# Refining a minibinder against flagellar assembly factor FliW

The target is flagellar assembly factor FliW from Planctomycetota.

Target sequence: MEQKKMETLKTEKLGELGYNKEDIIRFEDGIVGYEELKQFILVNFPDCRPFEWLVSVDNPLVALPVINPVPLFTDYDPLKKIDDVSALEMGNKEKVEIFCIVNIGDDASNVTINLKGPILVNMINNKGKQFVLTDDYYALHYPLVQKNA

Starting binder sequence: DFERIVKFGIGLLEAAEEVDDEQDKEIIKELVRVNVFLLKKQSKNLKEDAKELLKKYEEKEKETDDENKKEIAEAAKEDLRDLLKEIEEKEKKQ

Predicted structure:
Amino acid sequence: MEQKKMETLKTEKLGELGYNKEDIIRFEDGIVGYEELKQFILVNFPDCRPFEWLVSVDNPLVALPVINPVPLFTDYDPLKKIDDVSALEMGNKEKVEIFCIVNIGDDASNVTINLKGPILVNMINNKGKQFVLTDDYYALHYPLVQKNA
Amino acid sequence: DFERIVKFGIGLLEAAEEVDDEQDKEIIKELVRVNVFLLKKQSKNLKEDAKELLKKYEEKEKETDDENKKEIAEAAKEDLRDLLKEIEEKEKKQ
């Protein structure tokens, strides 16, 4: 008989969070700017859908807002642009989710989404990797809201 | 902090005036939900801060003839009223 152990994470931005060790997503290369942080959880709050939060269990001061870009940007298909997904240890037909970091900042007029650096997560084995798309087609600081030209 | 929440929330109204697309307006409403969520998670005086932010949106809605600003302000007020109702219900269960 094995008891499931709930871990607790005290974050500055999101308060106290519960998680299971099985929910940890491993990033062998970290995330750009946080290369030393290898373990994250992905937290969903109904109150702030569709935004989710990628929270470091190693440094809970780091909580990154992310969003799945595919419903918002119908021509966005990073899997066609990535040369090597072997780091995700993808099987025959795996469940890969795509997330992009949103920079919310202090200024509502400058909310951006990083379409150049998609984060892919294999939801079967919880391996994650941030890729950097090599062509200039996608912007690093793409405006989330399109202003009138 | 509360001043940052207010600045960001008012900035979303300014952004609404600059957009024509229904999808962009929905994204702004989603950002309003995130801003209210952050208020809920970070405020030290949540009930008072929610009432003050609600009042600021009421003032901004009256100041404008822009229909997009009115739409976003109404969405923001609805989110804040729901938050205040949640707070009051928790107080009654004590």

All structures and binding outcomes here are predictions from modelled interfaces, not measurements.

## Step 1: Asp24→Asn

Predicted affinity increases with Asp24→Asn in the binder's second helix. Both residues rest against target Val145 and Gln146 and hydrogen-bond to the Gln146 backbone, while binder Ile27 loses touch with Val145. The contacts do not explain the gain, though a neutral amide may be easier to bury here than a charged carboxylate. Asn24 enters the baseline, the best design so far.

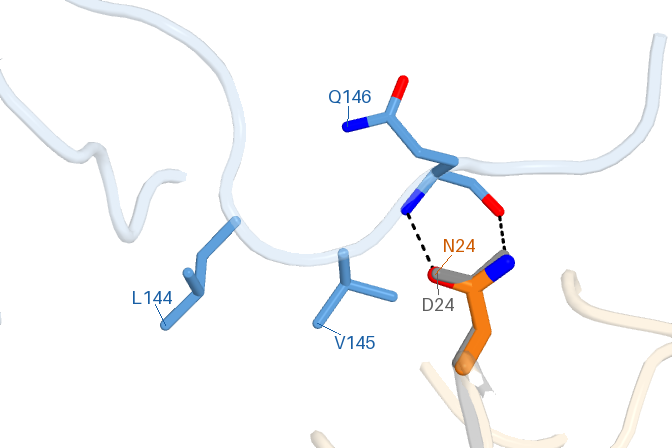
Asp24→Asn near target Leu144, Val145 and Gln146, with the old side chain gray, the new one orange and target residues blue. The close-ups each come from a single predicted structure, whose polar contacts are dashed; some don't hold up in repeat predictions, and the text doesn't count them.

## Step 2: Gln23→Lys

Gln23→Lys, also in the second helix, leaves predicted binding about the same. Glutamine hydrogen-bonds to the backbone of target Leu72. Lysine preserves that bond and also leans against Leu72, but the added contact brings no evident benefit. Gln23 stays.

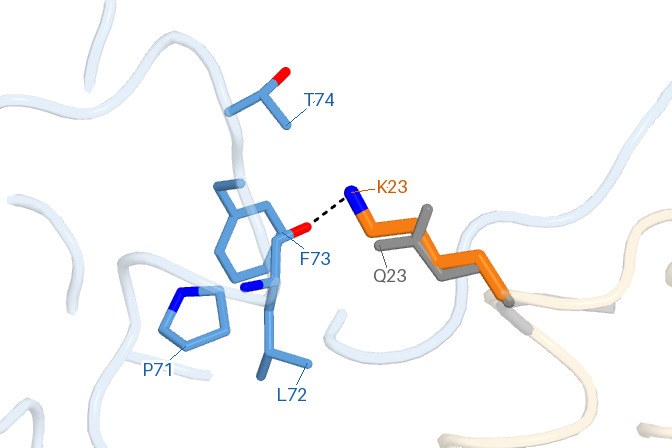
Gln23→Lys beside target Pro71, Leu72, Phe73 and Thr74.

## Step 3: Asp20→Met

Asp20→Met, in the loop between the binder's first two helices, scores below the baseline. Either residue touches target Asn148 and makes a hydrogen bond to it involving the backbone, so the contacts offer no explanation. A long, greasy side chain may be poorly suited to this polar spot. Asp20 is retained.

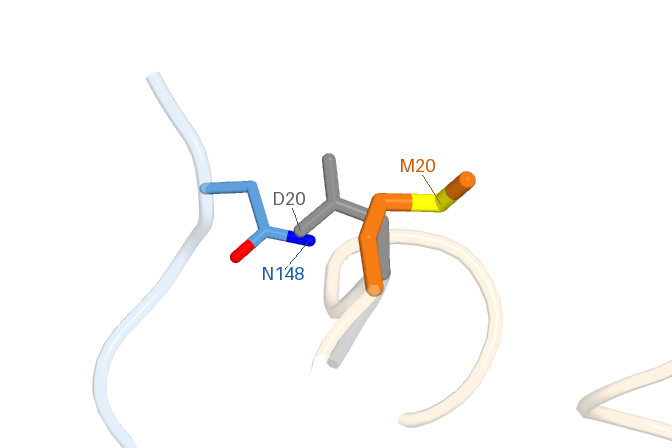
Asp20→Met next to target Asn148.

## Step 4: Val34→Ser

Predicted binding is much weaker with Val34→Ser. From the second helix, valine sits against the ring of target Phe51. With serine, the complex cannot be modelled reliably, so its contacts are unknown. A small hydroxyl group is probably a poor replacement for nonpolar bulk beside an aromatic ring. The baseline keeps Val34.

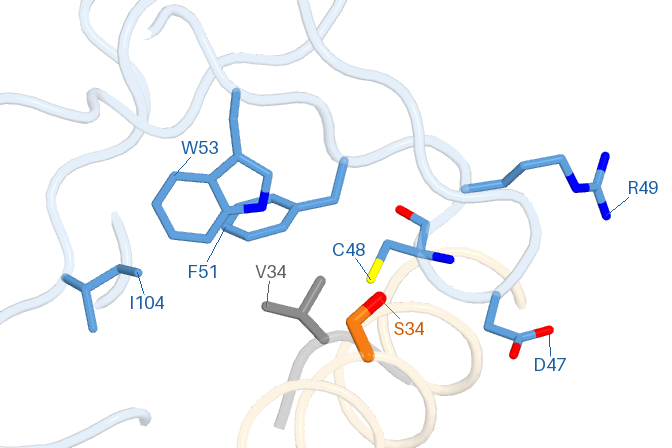
Val34→Ser among target Asp47, Cys48, Arg49, Phe51, Trp53 and Ile104.

## Step 5: Val34→Ile

Val34→Ile scores about level with the baseline. Isoleucine reaches beyond target Phe51 to Cys48, Trp53 and Ile104, revealing a hydrophobic pocket with room to spare. Meanwhile, binder Asp20 loses its backbone hydrogen bond with target Asn148. These changes may offset each other, and the substitution is not adopted.

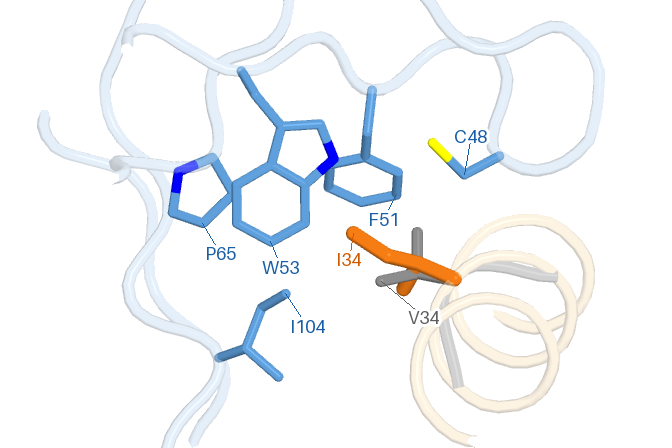
Val34→Ile with target Cys48, Phe51, Trp53, Pro65 and Ile104.

## Step 6: Leu12→Lys

Predicted affinity decreases sharply with Leu12→Lys in the first helix. Leucine lies against target Ala108, whereas lysine only grazes target Ser109, Asn110 and Val111. New contacts elsewhere, from binder Ile27 to target Val145 and binder Val34 to target Cys48, do not compensate. The likely cost is trading a snug nonpolar fit for a charge with no partner. Leu12 remains.

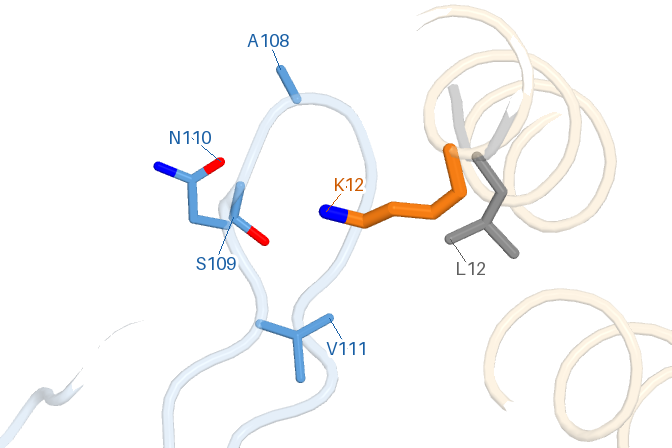
Leu12→Lys near target Ala108, Ser109, Asn110 and Val111.

## Step 7: Leu31→Phe

Leu31→Phe is expected to hurt binding severely. Leucine, in the second helix, nestles among target Phe51, Val111 and Leu144, while the phenylalanine variant yields no dependable binding arrangement. Both side chains are hydrophobic, which suggests a problem of shape: the rigid ring may not fit where leucine does. Leu31 is kept.

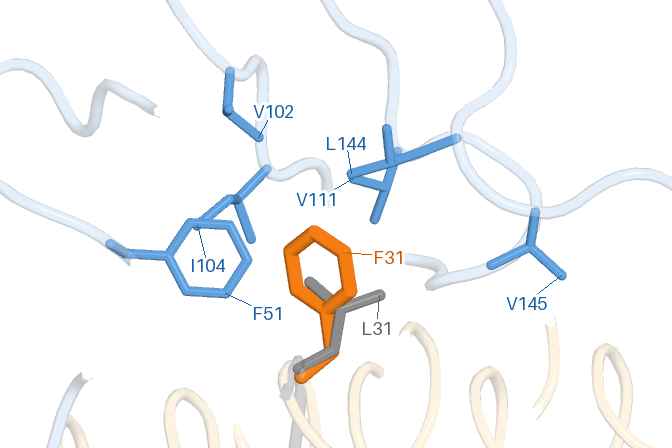
Leu31→Phe amid target Phe51, Val102, Ile104, Val111, Leu144 and Val145.

## Step 8: Val34→Met

Val34→Met scores above the baseline. Where valine meets only target Phe51, methionine also reaches Cys48 and Ile104, and neighbouring binder Arg33 now touches target Asp47. Isoleucine extended into the same pocket without a gain, so reach alone is not the explanation. Methionine's flexible, unbranched chain may settle in more comfortably, and it generally suits a helix better than valine or isoleucine. Met34 joins Asn24 in the baseline.

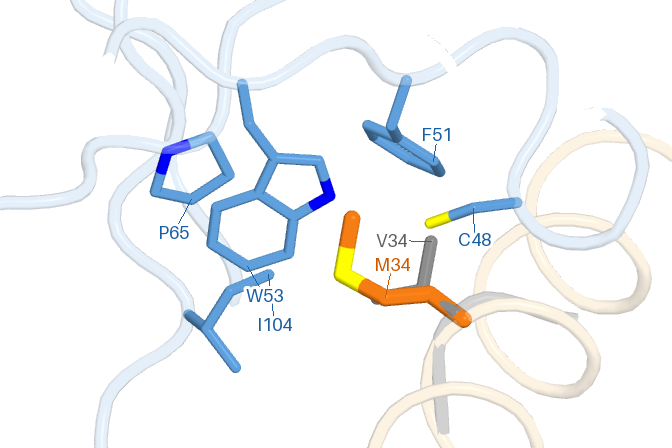
Val34→Met with target Cys48, Phe51, Trp53, Pro65 and Ile104.

## Step 9: Gln23→Lys

With Met34 in place, Gln23→Lys again makes little difference to predicted affinity. As before, lysine keeps glutamine's hydrogen bond to the target Leu72 backbone and adds contact with that residue. The position seems to accept either long, polar donor. Gln23 is left in place.

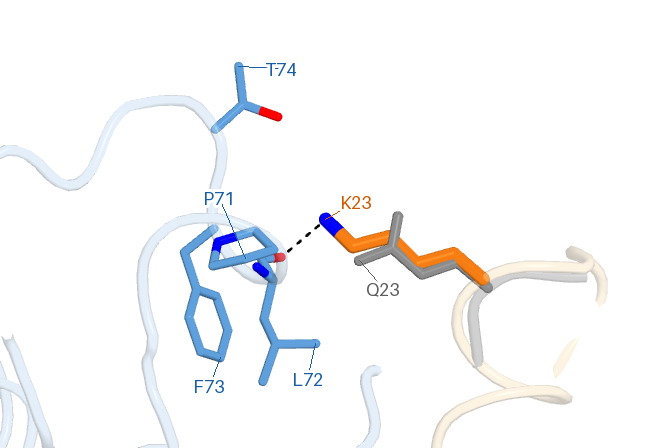
Gln23→Lys alongside target Pro71, Leu72, Phe73 and Thr74.

## Step 10: Ile27→Val

Predicted binding holds steady with Ile27→Val in the second helix. Isoleucine spans target Leu72 and Leu144, while the shorter valine retains only Leu144. This suggests that the nonpolar contact with Leu72 contributes little. With nothing gained, the baseline keeps Ile27.

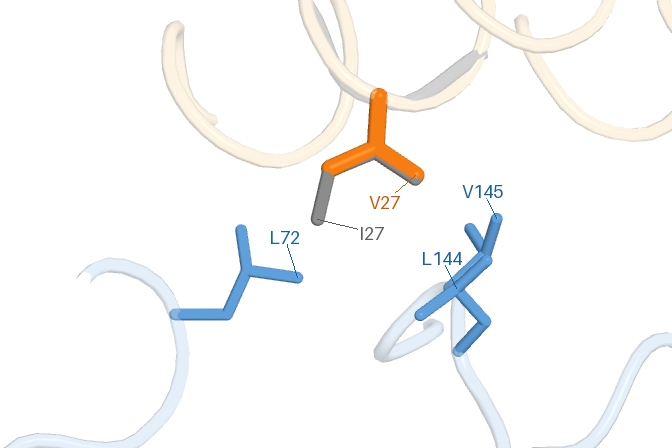
Ile27→Val near target Leu72, Leu144 and Val145.

## Step 11: Met34→Arg

Met34→Arg scores far below the baseline. Methionine fits against target Cys48, Phe51 and Ile104, but no trustworthy model of the complex emerges with arginine. Although it is also long and flexible, arginine would bring a charge into a hydrophobic pocket. Together with the serine result, this points to a need for a largely nonpolar side chain. Met34 stays.

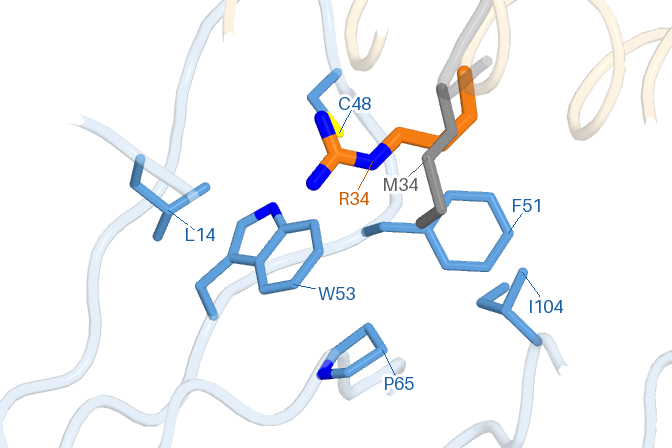
Met34→Arg laid onto the earlier design's pose, with target Leu14, Cys48, Phe51, Trp53, Pro65 and Ile104.

## Step 12: Ala15→Val

Ala15→Val, in the first helix, is expected to help binding. Alanine has no consistent contact with the target, whereas valine reaches target Ala108, Ser109 and Val145. It plausibly fills a gap between the target loops carrying those residues. The gain comes even though binder Glu18 loses its salt bridge to target Lys147 and binder Met34 slips away from target Ile104. Val15 is carried forward with Asn24 and Met34.

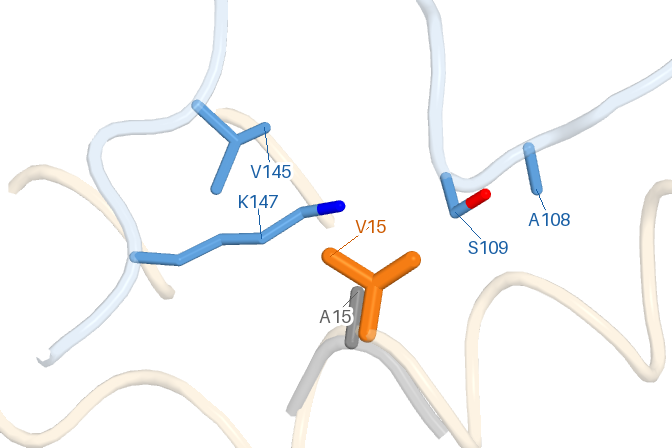
Ala15→Val facing target Ala108, Ser109, Val145 and Lys147.

## Step 13: Asp20→Ser

Predicted affinity is essentially unchanged by Asp20→Ser. In this baseline, aspartate simply rests against target Asn148, while serine hydrogen-bonds to it, including through the backbone. Elsewhere, binder Glu86 comes close to the like-charged target Asp47, which could cancel any benefit. Compared with methionine earlier, a small polar residue appears better tolerated in this loop. Asp20 is retained.

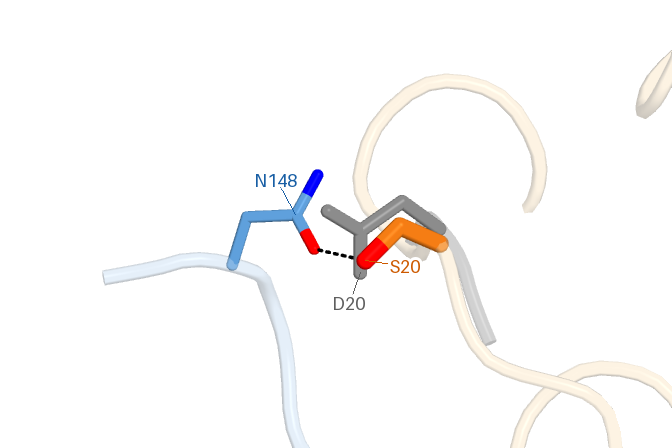
Asp20→Ser next to target Asn148.

## Step 14: Arg4→Lys

Arg4→Lys, near the start of the first helix, scores on a par with the baseline. Both residues form a salt bridge with target Asp106, and lysine also lies closely against it. Either positive group seems to serve, so Arg4 stays.

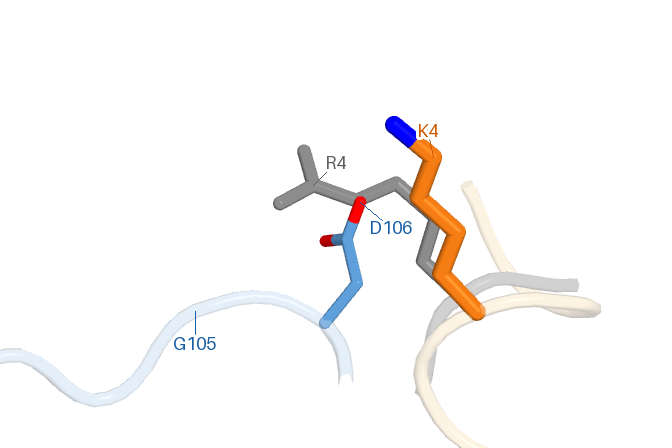
Arg4→Lys beside target Gly105 and Asp106.

## Step 15: Leu12→Ile

Predicted binding is weaker with Leu12→Ile. Leucine sits firmly against target Ala108, which isoleucine merely brushes. Binder Leu31 also loses contact with target Leu144, although binder Glu18 regains its salt bridge to target Lys147. Isoleucine has the same size as leucine but branches nearer the backbone, so shape seems to matter here as well as hydrophobicity. Leu12 remains.

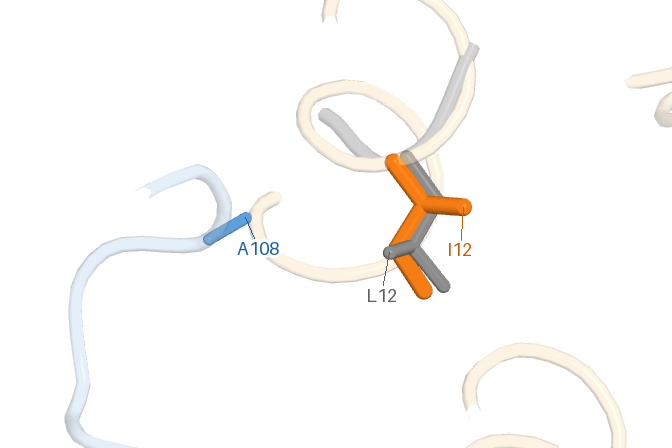
Leu12→Ile opposite target Ala108.

## Step 16: Met34→Tyr

Met34→Tyr produces no clear shift in predicted affinity. In this baseline, methionine contacts target Cys48, Phe51 and Trp53. Tyrosine keeps these and adds Ile104, while binder Asp20 recovers a backbone hydrogen bond with target Asn148. The pocket apparently accommodates a mostly nonpolar ring, but the extra contacts bring no advantage. Met34 is kept.

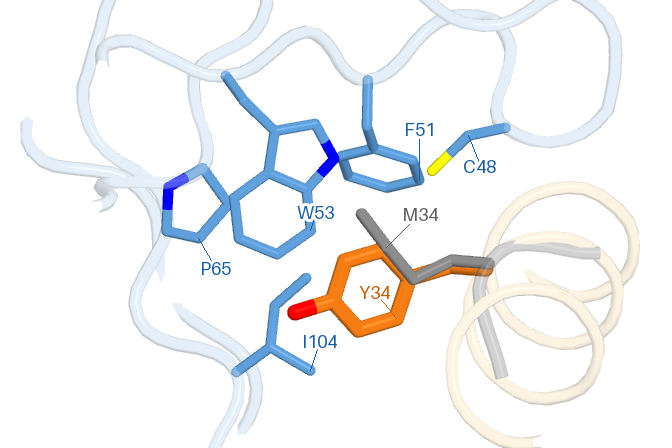
Met34→Tyr with target Cys48, Phe51, Trp53, Pro65 and Ile104.

## The final design

The best design overall carries Ala15→Val + Asp24→Asn + Val34→Met. It has a confidently modelled interface and much stronger predicted binding than the starting design.

Final binder sequence: DFERIVKFGIGLLEVAEEVDDEQNKEIIKELVRMNVFLLKKQSKNLKEDAKELLKKYEEKEKETDDENKKEIAEAAKEDLRDLLKEIEEKEKKQ

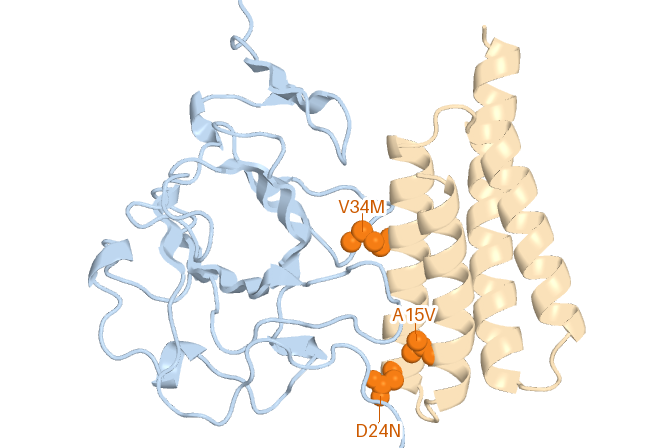
The final complex, with the target pale blue, the binder pale orange and side chains that differ from the start shown as orange spheres.

## What FliW wants from a binder

The predictions favor a well-fitted hydrophobic face spread across two helices. On the binder's first helix, they favor leucine at position 12 against target Ala108, and valine at 15 between target Ala108, Ser109 and Val145. On the second, they favor leucine at 31 among target Phe51, Val111 and Leu144, and methionine or tyrosine at 34 against target Cys48, Phe51 and Trp53. Position 27 accepts isoleucine or valine. Binder Phe8, Phe37 and Leu38 extend this face in the model, although their importance is untested.

Around the rim, the predictions favor asparagine over aspartate at binder position 24, by the target Gln146 backbone. They allow arginine or lysine at 4 opposite target Asp106, glutamine or lysine at 23 by target Leu72, and aspartate or serine at 20 beside target Asn148.

They disfavor a charge at binder position 12 or 34, a small polar residue at 34, and methionine at 20. Even nonpolar replacements can lower predicted affinity, as isoleucine does at 12 and phenylalanine at 31. Overall, matching each site's shape and polarity appears to matter more than simply adding contacts.